# Nanobody design against a chitin-binding type-3 domain-containing protein

A binder at this site has to accommodate bulky tryptophan rings alongside charged side chains and exposed backbone, spread across strands and loops. The target is a chitin-binding type-3 domain-containing protein from Gammaproteobacteria, and the binder is a nanobody (VHH).

Target sequence: MSDILNAELAALLDKRALVGISYYDINGDTLQQRMLAGTVVRVTANDGITLRQSDEQEFTIPSSTAPWFIAPAGNYKTGDGEAVNNPDYLVTWDVHRCQDMDKPEGEHQWWEWVANTTPPSVG

Starting nanobody: QLQLVESGGGLVQAGGSLRLSCTASGSYTRMGWFRQGPGKEREFVAYIDLILGTTYYADSVKGRFTISRDNAKNTLYLQMNSLKSEDTAVYYCAARTPTSRTFNVWGKGTRVTVSS

The two are predicted to dock like this:
């Protein structure tokens, strides 16, 4: 774990982000898409980046700066229609269902998070 | 900061029921229950996939146990009905963080003893 990664992650504390998360089945079909907004309240390399929403609920995404893009100034909306004025960042994750039947019972399937490094389109 | 706290264990007669609770802090993609009986290896009991809401059960508990979650309280439950002496074990709440392929957050366990 490098000091540069820790500094990049620490710099996210208190920043506001609009986070897009797309979930895909094993065959590539879209299962669910979410658009959430929050303020970064905790950052750890091992546990992830935790954001707090306006209703005080929290969600956690992986500890990677790769899909973090500075947000153009403007008004954005969450999937539920909540207005988000001038967030600091736009963040996009693609999440794939994976399977390995050789794993122990209870561990045959998991979600693999893949940073989407394509700059988001705003407009 | 991530923690899981089990409660609800105790002594119960065979045929009886018990509900275990697990209070969670943090955000997870999966939560579940495992158990370890005397002299046995830890075994899977049930999990709920927190993305899709689907549930899975070990064959030994299907039809008797029900896993559920209260999102507002961040609490996972295991309703155990028709208990058998074979269900005697320490029951562990477990969770999977977004970055993990396996259950990587574990509670300290709650003891369930089923007397005949």
């Amino acid at each position: 774990m490098s000091d540069i990664l820790n500094a990049e992650l620490a710099a996210l504390l208190d920043k506001r982000a609009l986070v897009g998360i797309s979930y895909y089945d094993i065959n590539g079909d879209t299962l669910q898409q979410r658009m959430l907004a929050g303020t970064v309240v905790r950052v750890t390399a091992n546990d992830g980046i935790t954001l707090r929403q306006s209703d005080e609920q929290e969600f956690t995404i992986p500890s990677s700066t790769a899909p973090w893009f500075i947000a153009p100034a403007g008004n954005y909306k969450t999937g539920d229609g909540e207005a988000v004025n001038n967030p600091d960042y736009l963040v996009t994750w693609d999440v794939h269902r994976c399977q390995d039947m050789d794993k122990p019972e209870g561990e045959h399937q998991w979600w693999e998070w893949v940073a989407n490094t394509t700059p988001p389109s705003v407009g | 900061q991530l923690q899981l706290v089990e409660s609800g264990g105790g002594l119960v007669q065979a045929g009886g029921s018990l509900r275990l609770s697990c209070t969670a802090s943090g955000s997870y993609t999966r939560m579940g229950w495992f158990r370890q009986g005397p002299g046995k290896e830890r075994e899977f009991v049930a999990y709920i996939d927190l993305i899709l809401g689907t549930t899975y059960y070990a064959d030994s508990v299907k039809g008797r146990f029900t896993i559920s979650r209260d999102n507002a309280k961040n609490t996972l439950y295991l309703q155990m009905n028709s208990l058998k002496s074979e269900d005697t074990a320490v029951y562990y709440c477990a969770a999977r963080t977004p970055t993990s392929r396996t259950f990587n957050v574990w509670g300290k366990g709650t003891r369930v003893t089923v007397s005949s």

Numbering is sequential along each chain and follows no antibody scheme. All structures and binding outcomes here come from computation, and none has been measured. Each mutant is made from, and compared with, the parent sequence, meaning the best design at that point.

1. Y47G and P98Y replace binder Tyr47, which rests against target Gly106, and binder Pro98, which touches target Thr60 and Trp113. The pair is predicted to weaken binding greatly and is dropped. No reliable complex emerges, so contacts cannot show which substitution is responsible.

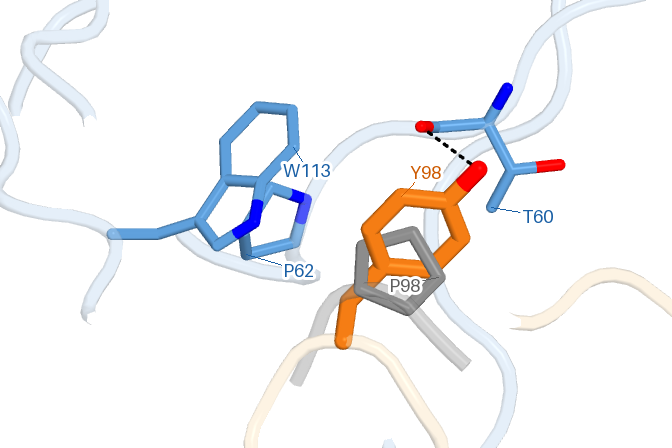
P98Y is shown with the old side chain in gray, the new one in orange, and target Thr60, Pro62 and Trp113 in blue. Here and below, any dashes link polar atoms that lie close in one sampled model; some don't hold up in repeat predictions, and the text doesn't count them.

2. R30F and I51V change binder Arg30, which hydrogen-bonds to the target's Gln109 backbone, and binder Ile51, which contacts target Tyr23 and Trp111. The result is a large predicted gain, and both substitutions enter the parent sequence. Phe30 lies against target Trp110 and Trp111, while Val51 keeps the isoleucine's partners. Binder Asp49 gains a salt bridge to target Arg97, and binder Arg96 a hydrogen bond to the target's Gly106 backbone. Aromatic packing is a plausible cause, although neither substitution is tested alone.

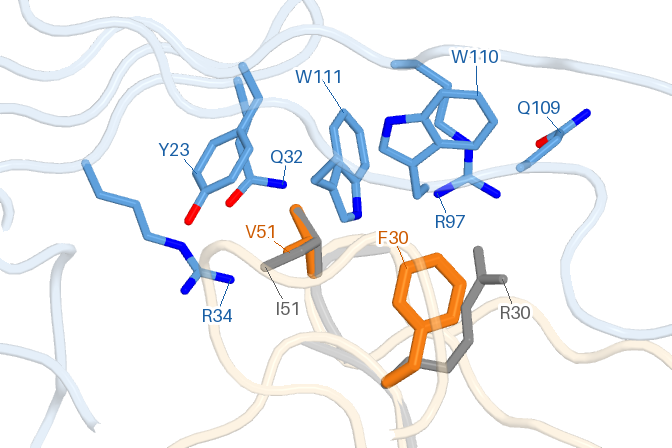
R30F and I51V appear with target residues including Tyr23, Gln109, Trp110 and Trp111.

3. F30Y adds a hydroxyl to the binder ring lying against target Trp110 and Trp111. This mutant underperforms in silico, so Phe30 stays. Tyr30 keeps both contacts, reaches target Gln109 and hydrogen-bonds to the Trp110 backbone, and binder Leu52 now touches target Arg97. However, binder Asp49 loses its salt bridge to that arginine, which may outweigh the additions.

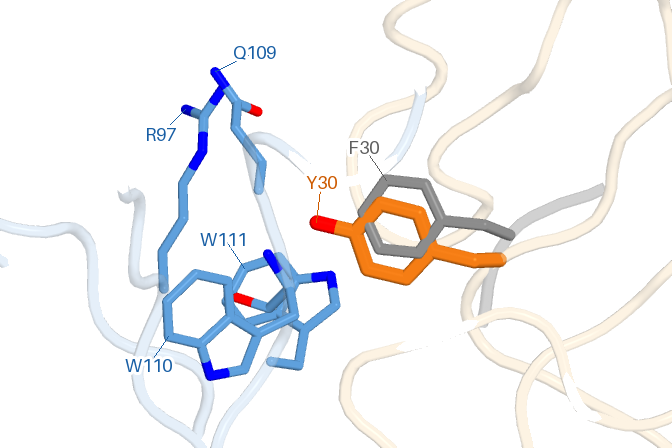
F30Y is drawn beside target Arg97, Gln109, Trp110 and Trp111.

4. P98I replaces the binder proline that contacts target Thr60 and hydrogen-bonds through its backbone to target Trp113. The substitution is expected to enhance affinity and is carried forward. Ile98 preserves both interactions and extends to target Ile61 and Pro62, while binder Ser27 gains a hydrogen bond to Thr60. The branched aliphatic side chain probably fills this largely nonpolar patch more completely.

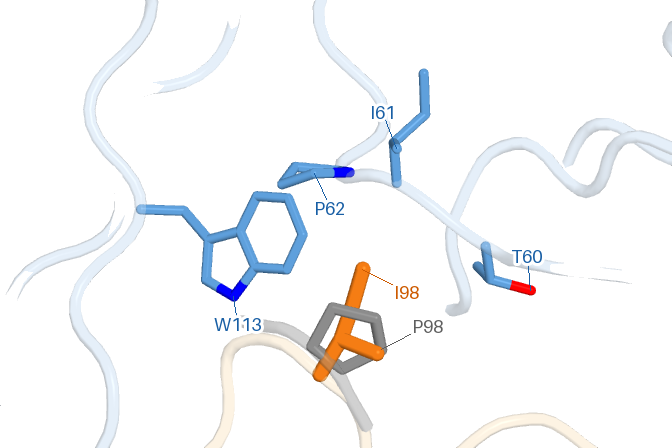
P98I is shown with target Thr60, Ile61, Pro62 and Trp113.

5. R101Y exchanges a binder arginine that lies along target Trp110 and forms a salt bridge with target Glu112. A predicted loss follows, and Arg101 is kept. Tyr101 still touches Trp110 but offers Glu112 only a neutral hydrogen bond. The cost could come from the missing charge or from fitting a rigid ring where a flexible chain lay.

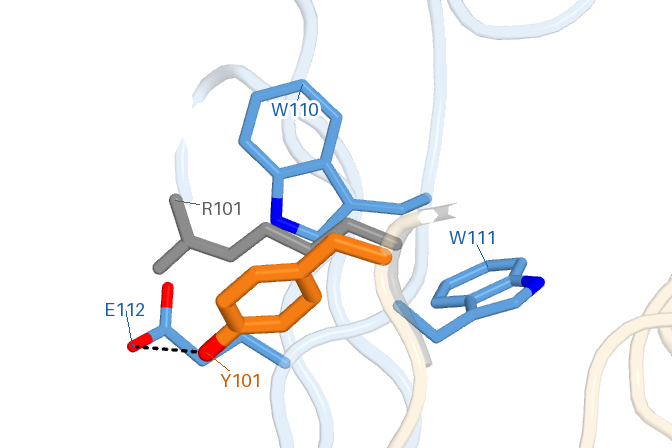
R101Y appears beside target Trp110, Trp111 and Glu112.

6. S27M and R101Y alter binder Ser27, which touches and hydrogen-bonds to target Thr60, and binder Arg101, the partner of target Trp110 and Glu112. The combination is predicted to destabilize the complex severely and is set aside. Met27 contacts target Phe59 instead, and Tyr101 retains only Trp110. Binder Phe103 loses target Glu107, although binder Phe30 picks up target Gln109. The loss exceeds that of R101Y alone, suggesting that methionine adds a penalty in this setting.

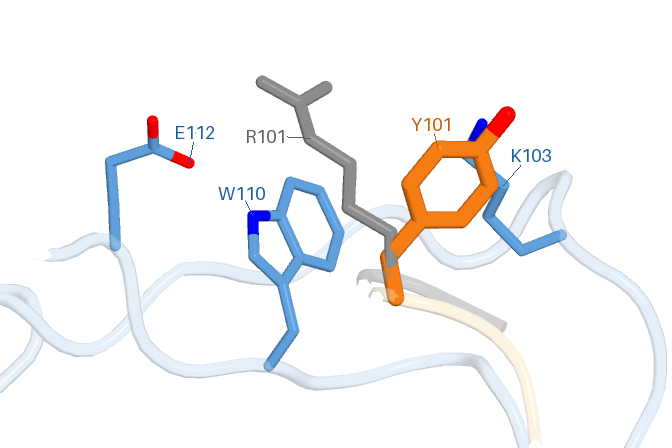
R101Y is drawn with target Lys103, Trp110 and Glu112.

7. T102E puts an acid in place of binder Thr102, which rests against target Glu107. Predicted binding is essentially unchanged, and the parent sequence stands. Glu102 forms a salt bridge with target Lys103 but also sits close to the negative charge of Glu107, so attraction and repulsion may cancel.

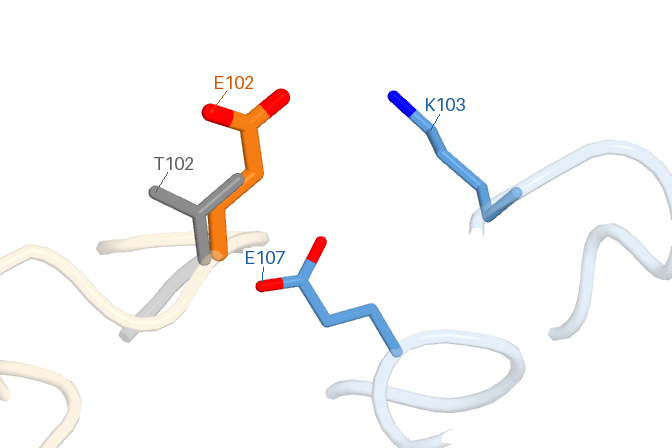
T102E is shown with target Lys103 and Glu107.

8. Y56H and R101L replace binder Tyr56, which hydrogen-bonds to target Arg97 and Gln109, and binder Arg101, which engages target Trp110 and Glu112. The mutant performs about as well as the parent sequence in silico and is not adopted. His56 makes no lasting contact, Leu101 keeps only Trp110, and binder Ser27 loses its packing against target Thr60. The contacts do not explain this tolerance, but neither the tyrosine's hydrogen bonds nor the Glu112 salt bridge appears indispensable.

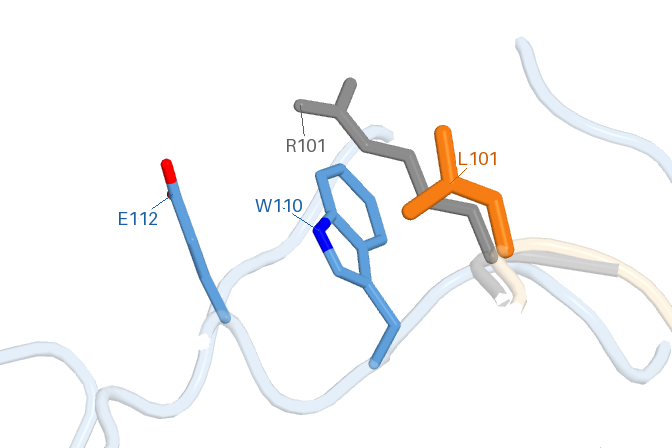
R101L appears next to target Trp110 and Glu112.

9. R96D and I98Y change binder Arg96, which hydrogen-bonds to the target backbone at Gly106 and Gln109, and binder Ile98, which covers target Thr60, Ile61 and Pro62. The predicted loss is large, and neither is kept. The nanobody cannot be placed with confidence. Aspartate cannot donate hydrogen bonds as arginine does, which may contribute, but its effect is not isolated.

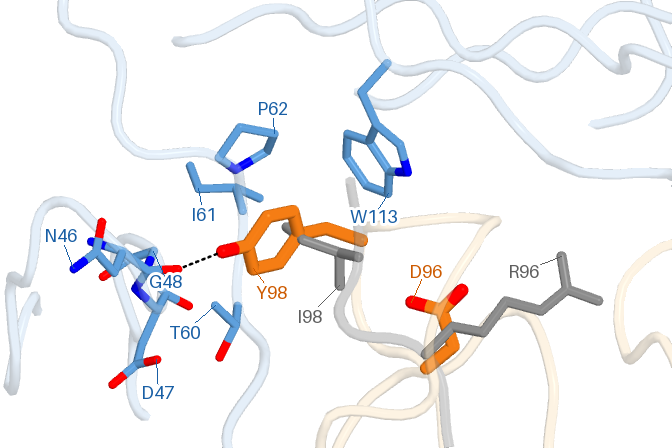
R96D and I98Y are drawn with target residues including Asp47, Thr60, Ile61, Pro62 and Trp113.

10. Y47V and D49L replace binder Tyr47, next to target Gly106, and binder Asp49, which pairs with target Arg97 and hydrogen-bonds to target Trp111. Together they are expected to reduce affinity sharply and are discarded. No dependable binding geometry results. Leucine can make neither of the aspartate's polar interactions, though removing the tyrosine ring may also matter.

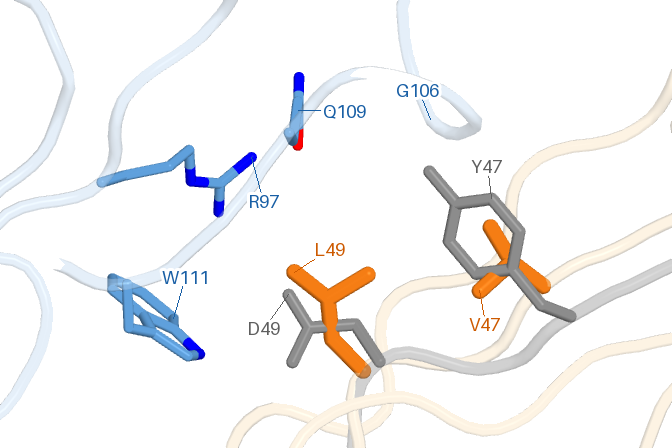
Y47V and D49L are shown with target Arg97, Gly106, Gln109 and Trp111.

11. D49S shortens and neutralizes the binder residue that links target Arg97 and Trp111. It underperforms by a wide margin in silico, so Asp49 remains. Ser49 only grazes Trp111, with both the salt bridge and the hydrogen bond gone. As a lone substitution, it points to a need for the carboxylate's charge and reach.

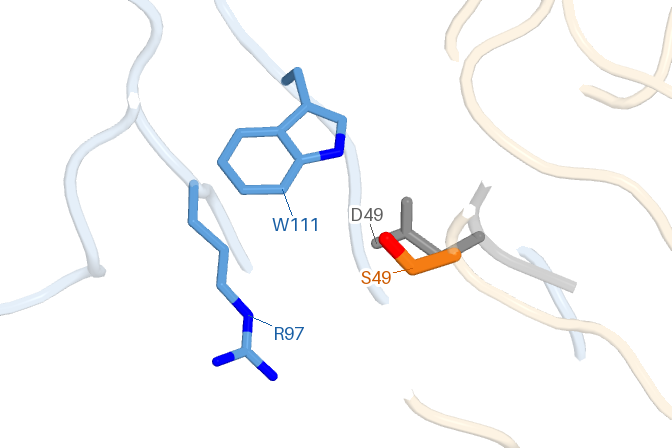
D49S appears with target Arg97 and Trp111.

12. F103K replaces binder Phe103, which leans on target Glu107 and hydrogen-bonds to it through the backbone. The change is predicted to weaken binding and is not retained. Despite its complementary charge, the lysine finds no stable partner. Binder Ile98 loses its bond to target Trp113, and binder Thr99 leaves target Pro62, while binder Phe30 and Thr102 gain target Gln109 and Trp110, respectively. The phenyl ring may help position the whole binder loop.

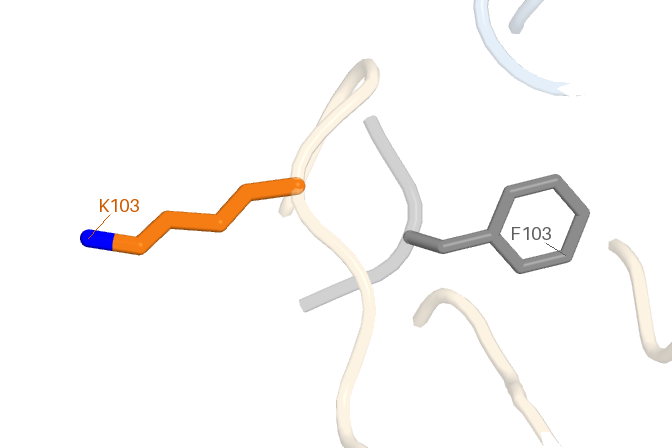
F103K is shown with the old binder laid onto the new pose and no target residue near enough to draw.

13. T29F and Y56W enlarge binder Thr29, which touches target Trp111, and binder Tyr56, which hydrogen-bonds to target Arg97 and Gln109. The pair is predicted to destabilize the complex markedly and is dropped. Phe29 reaches target Trp113 as well as Trp111, but Trp56 only brushes the tyrosine's partners, and binder Ser27 no longer packs against target Thr60. Since mutant 8 tolerates losing the same hydrogen bonds, added bulk at either position is a likelier cause.

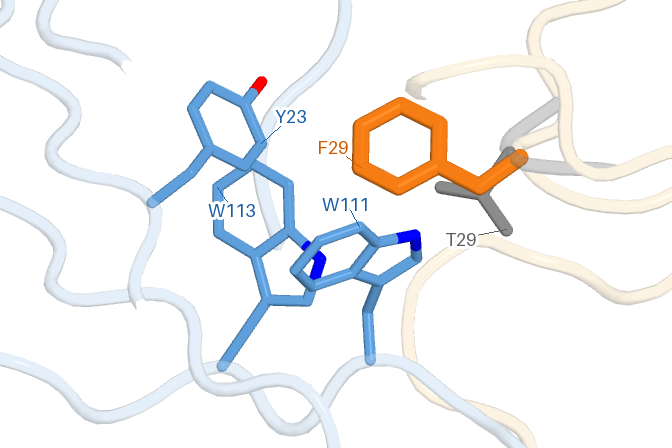
T29F is drawn beside target Tyr23, Trp111 and Trp113.

14. I98Y places a ring where binder Ile98 meets target Thr60, Ile61 and Pro62. It is expected to reduce affinity, and isoleucine stays. Tyr98 touches target Thr60 and Trp113 and keeps the backbone hydrogen bond, but gives up Ile61 and Pro62. Binder Ser27 also loses its hold on Thr60. A long, flat ring seems to match this patch less well than a compact, branched chain.

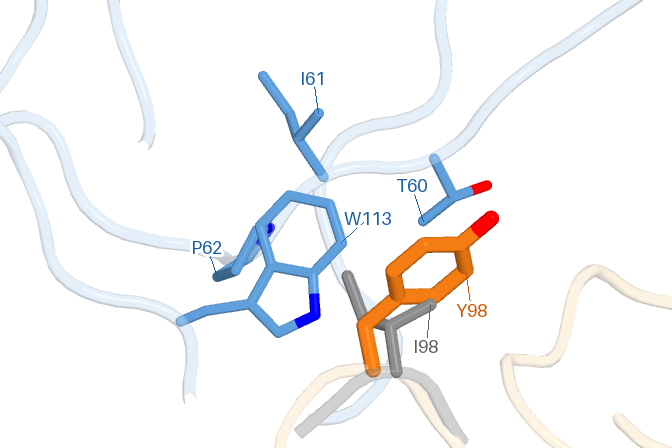
I98Y appears with target Thr60, Ile61, Pro62 and Trp113.

15. D49Y and T102L change binder Asp49, the partner of target Arg97 and Trp111, and binder Thr102, beside target Glu107. A large predicted loss leaves the parent sequence in place. The modelled arrangement is too uncertain to assign contacts. Removing the carboxylate is a reasonable suspect given D49S, but a contribution from leucine cannot be excluded.

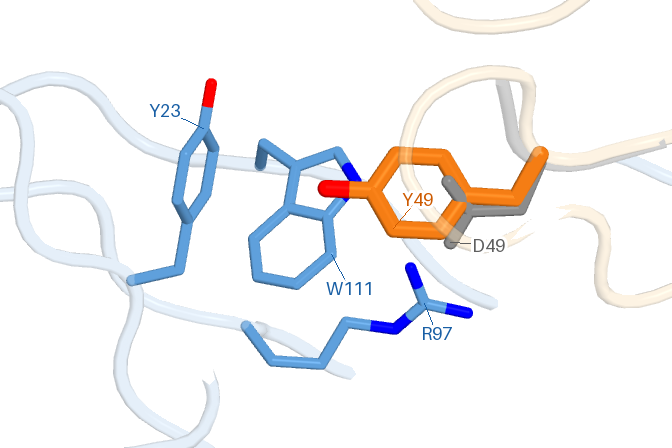
D49Y is shown with target Tyr23, Arg97 and Trp111, with the mutant laid onto the earlier design's pose.

16. R101W and F103L replace binder Arg101, which contacts target Trp110 and Glu112, and binder Phe103, which contacts target Glu107. This mutant greatly underperforms in silico and is set aside. Trp101 keeps only Trp110, and Leu103 has no persistent partner. Binder Arg96 trades its bond to target Gly106 for contact with Trp110, binder Thr102 leaves Glu107, and binder Phe30 gains target Gln109. A looser hold on the target loop may explain the result.

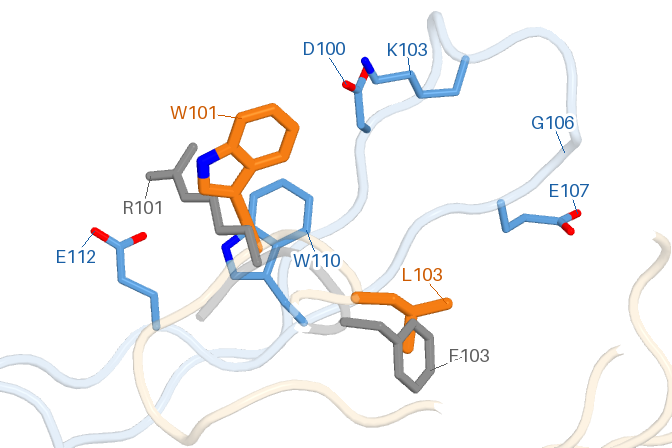
R101W and F103L are drawn with target residues including Gly106, Glu107, Trp110 and Glu112.

17. S27P and D49T alter binder Ser27, hydrogen-bonded to target Thr60, and binder Asp49, which engages target Arg97 and Trp111. They are predicted to weaken binding greatly, and neither is adopted. No trustworthy pose is found. Proline lacks the serine's hydroxyl and threonine lacks the aspartate's charge, so either could contribute.

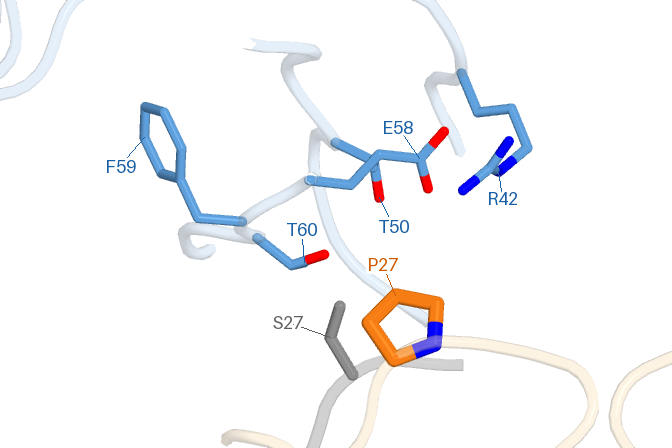
S27P appears near target Glu58, Phe59 and Thr60, with the mutant laid onto the earlier design's pose.

The best design overall is mutant 4, carrying R30F, I51V and P98I. It shows a large predicted gain over the starting nanobody, and its interface is modelled with moderate confidence.

Final sequence: QLQLVESGGGLVQAGGSLRLSCTASGSYTFMGWFRQGPGKEREFVAYIDLVLGTTYYADSVKGRFTISRDNAKNTLYLQMNSLKSEDTAVYYCAARTITSRTFNVWGKGTRVTVSS

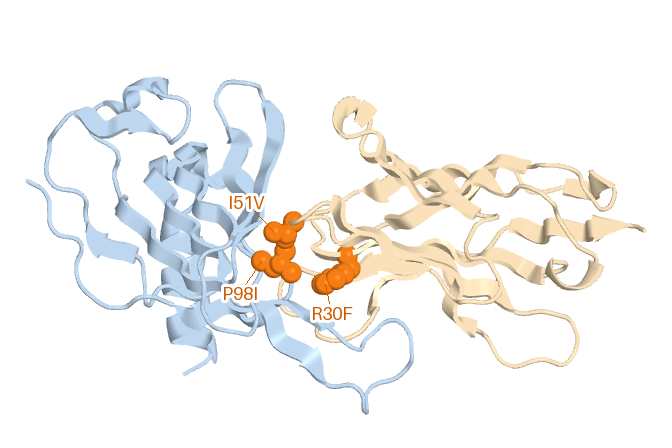
The final complex is shown with the target in pale blue, the binder in pale orange, and side chains that differ from the start as orange spheres.

The predictions favor a binder that covers the target's tryptophans with nonpolar side chains and places a carboxylate beside them. Binder Phe30 lies against target Trp110 and Trp111, with binder Thr29, Val51 and Leu52 also gathered around Trp111. Binder Asp49 connects that ring to target Arg97, and every mutant lacking it shows a large predicted loss, although only D49S isolates the position.

Around target Thr60, Ile61 and Pro62, the favored binder residues are a branched aliphatic side chain at 98 and, less certainly, a small hydrogen-bonding one at 27. Near the target's Gly106 and Glu107 loop, the predictions support keeping binder Phe103, along with Arg96 and Tyr47, which are changed only in paired substitutions. Glutamate at binder position 102 is tolerated, as is histidine at 56 together with leucine at 101.

The predictions argue against neutralizing binder Asp49, placing tyrosine at 30, 98 or 101, putting lysine at 103, or enlarging 29 and 56 together. An extra hydrogen bond or a complementary charge is not enough to expect a gain when it disturbs the contacts around it.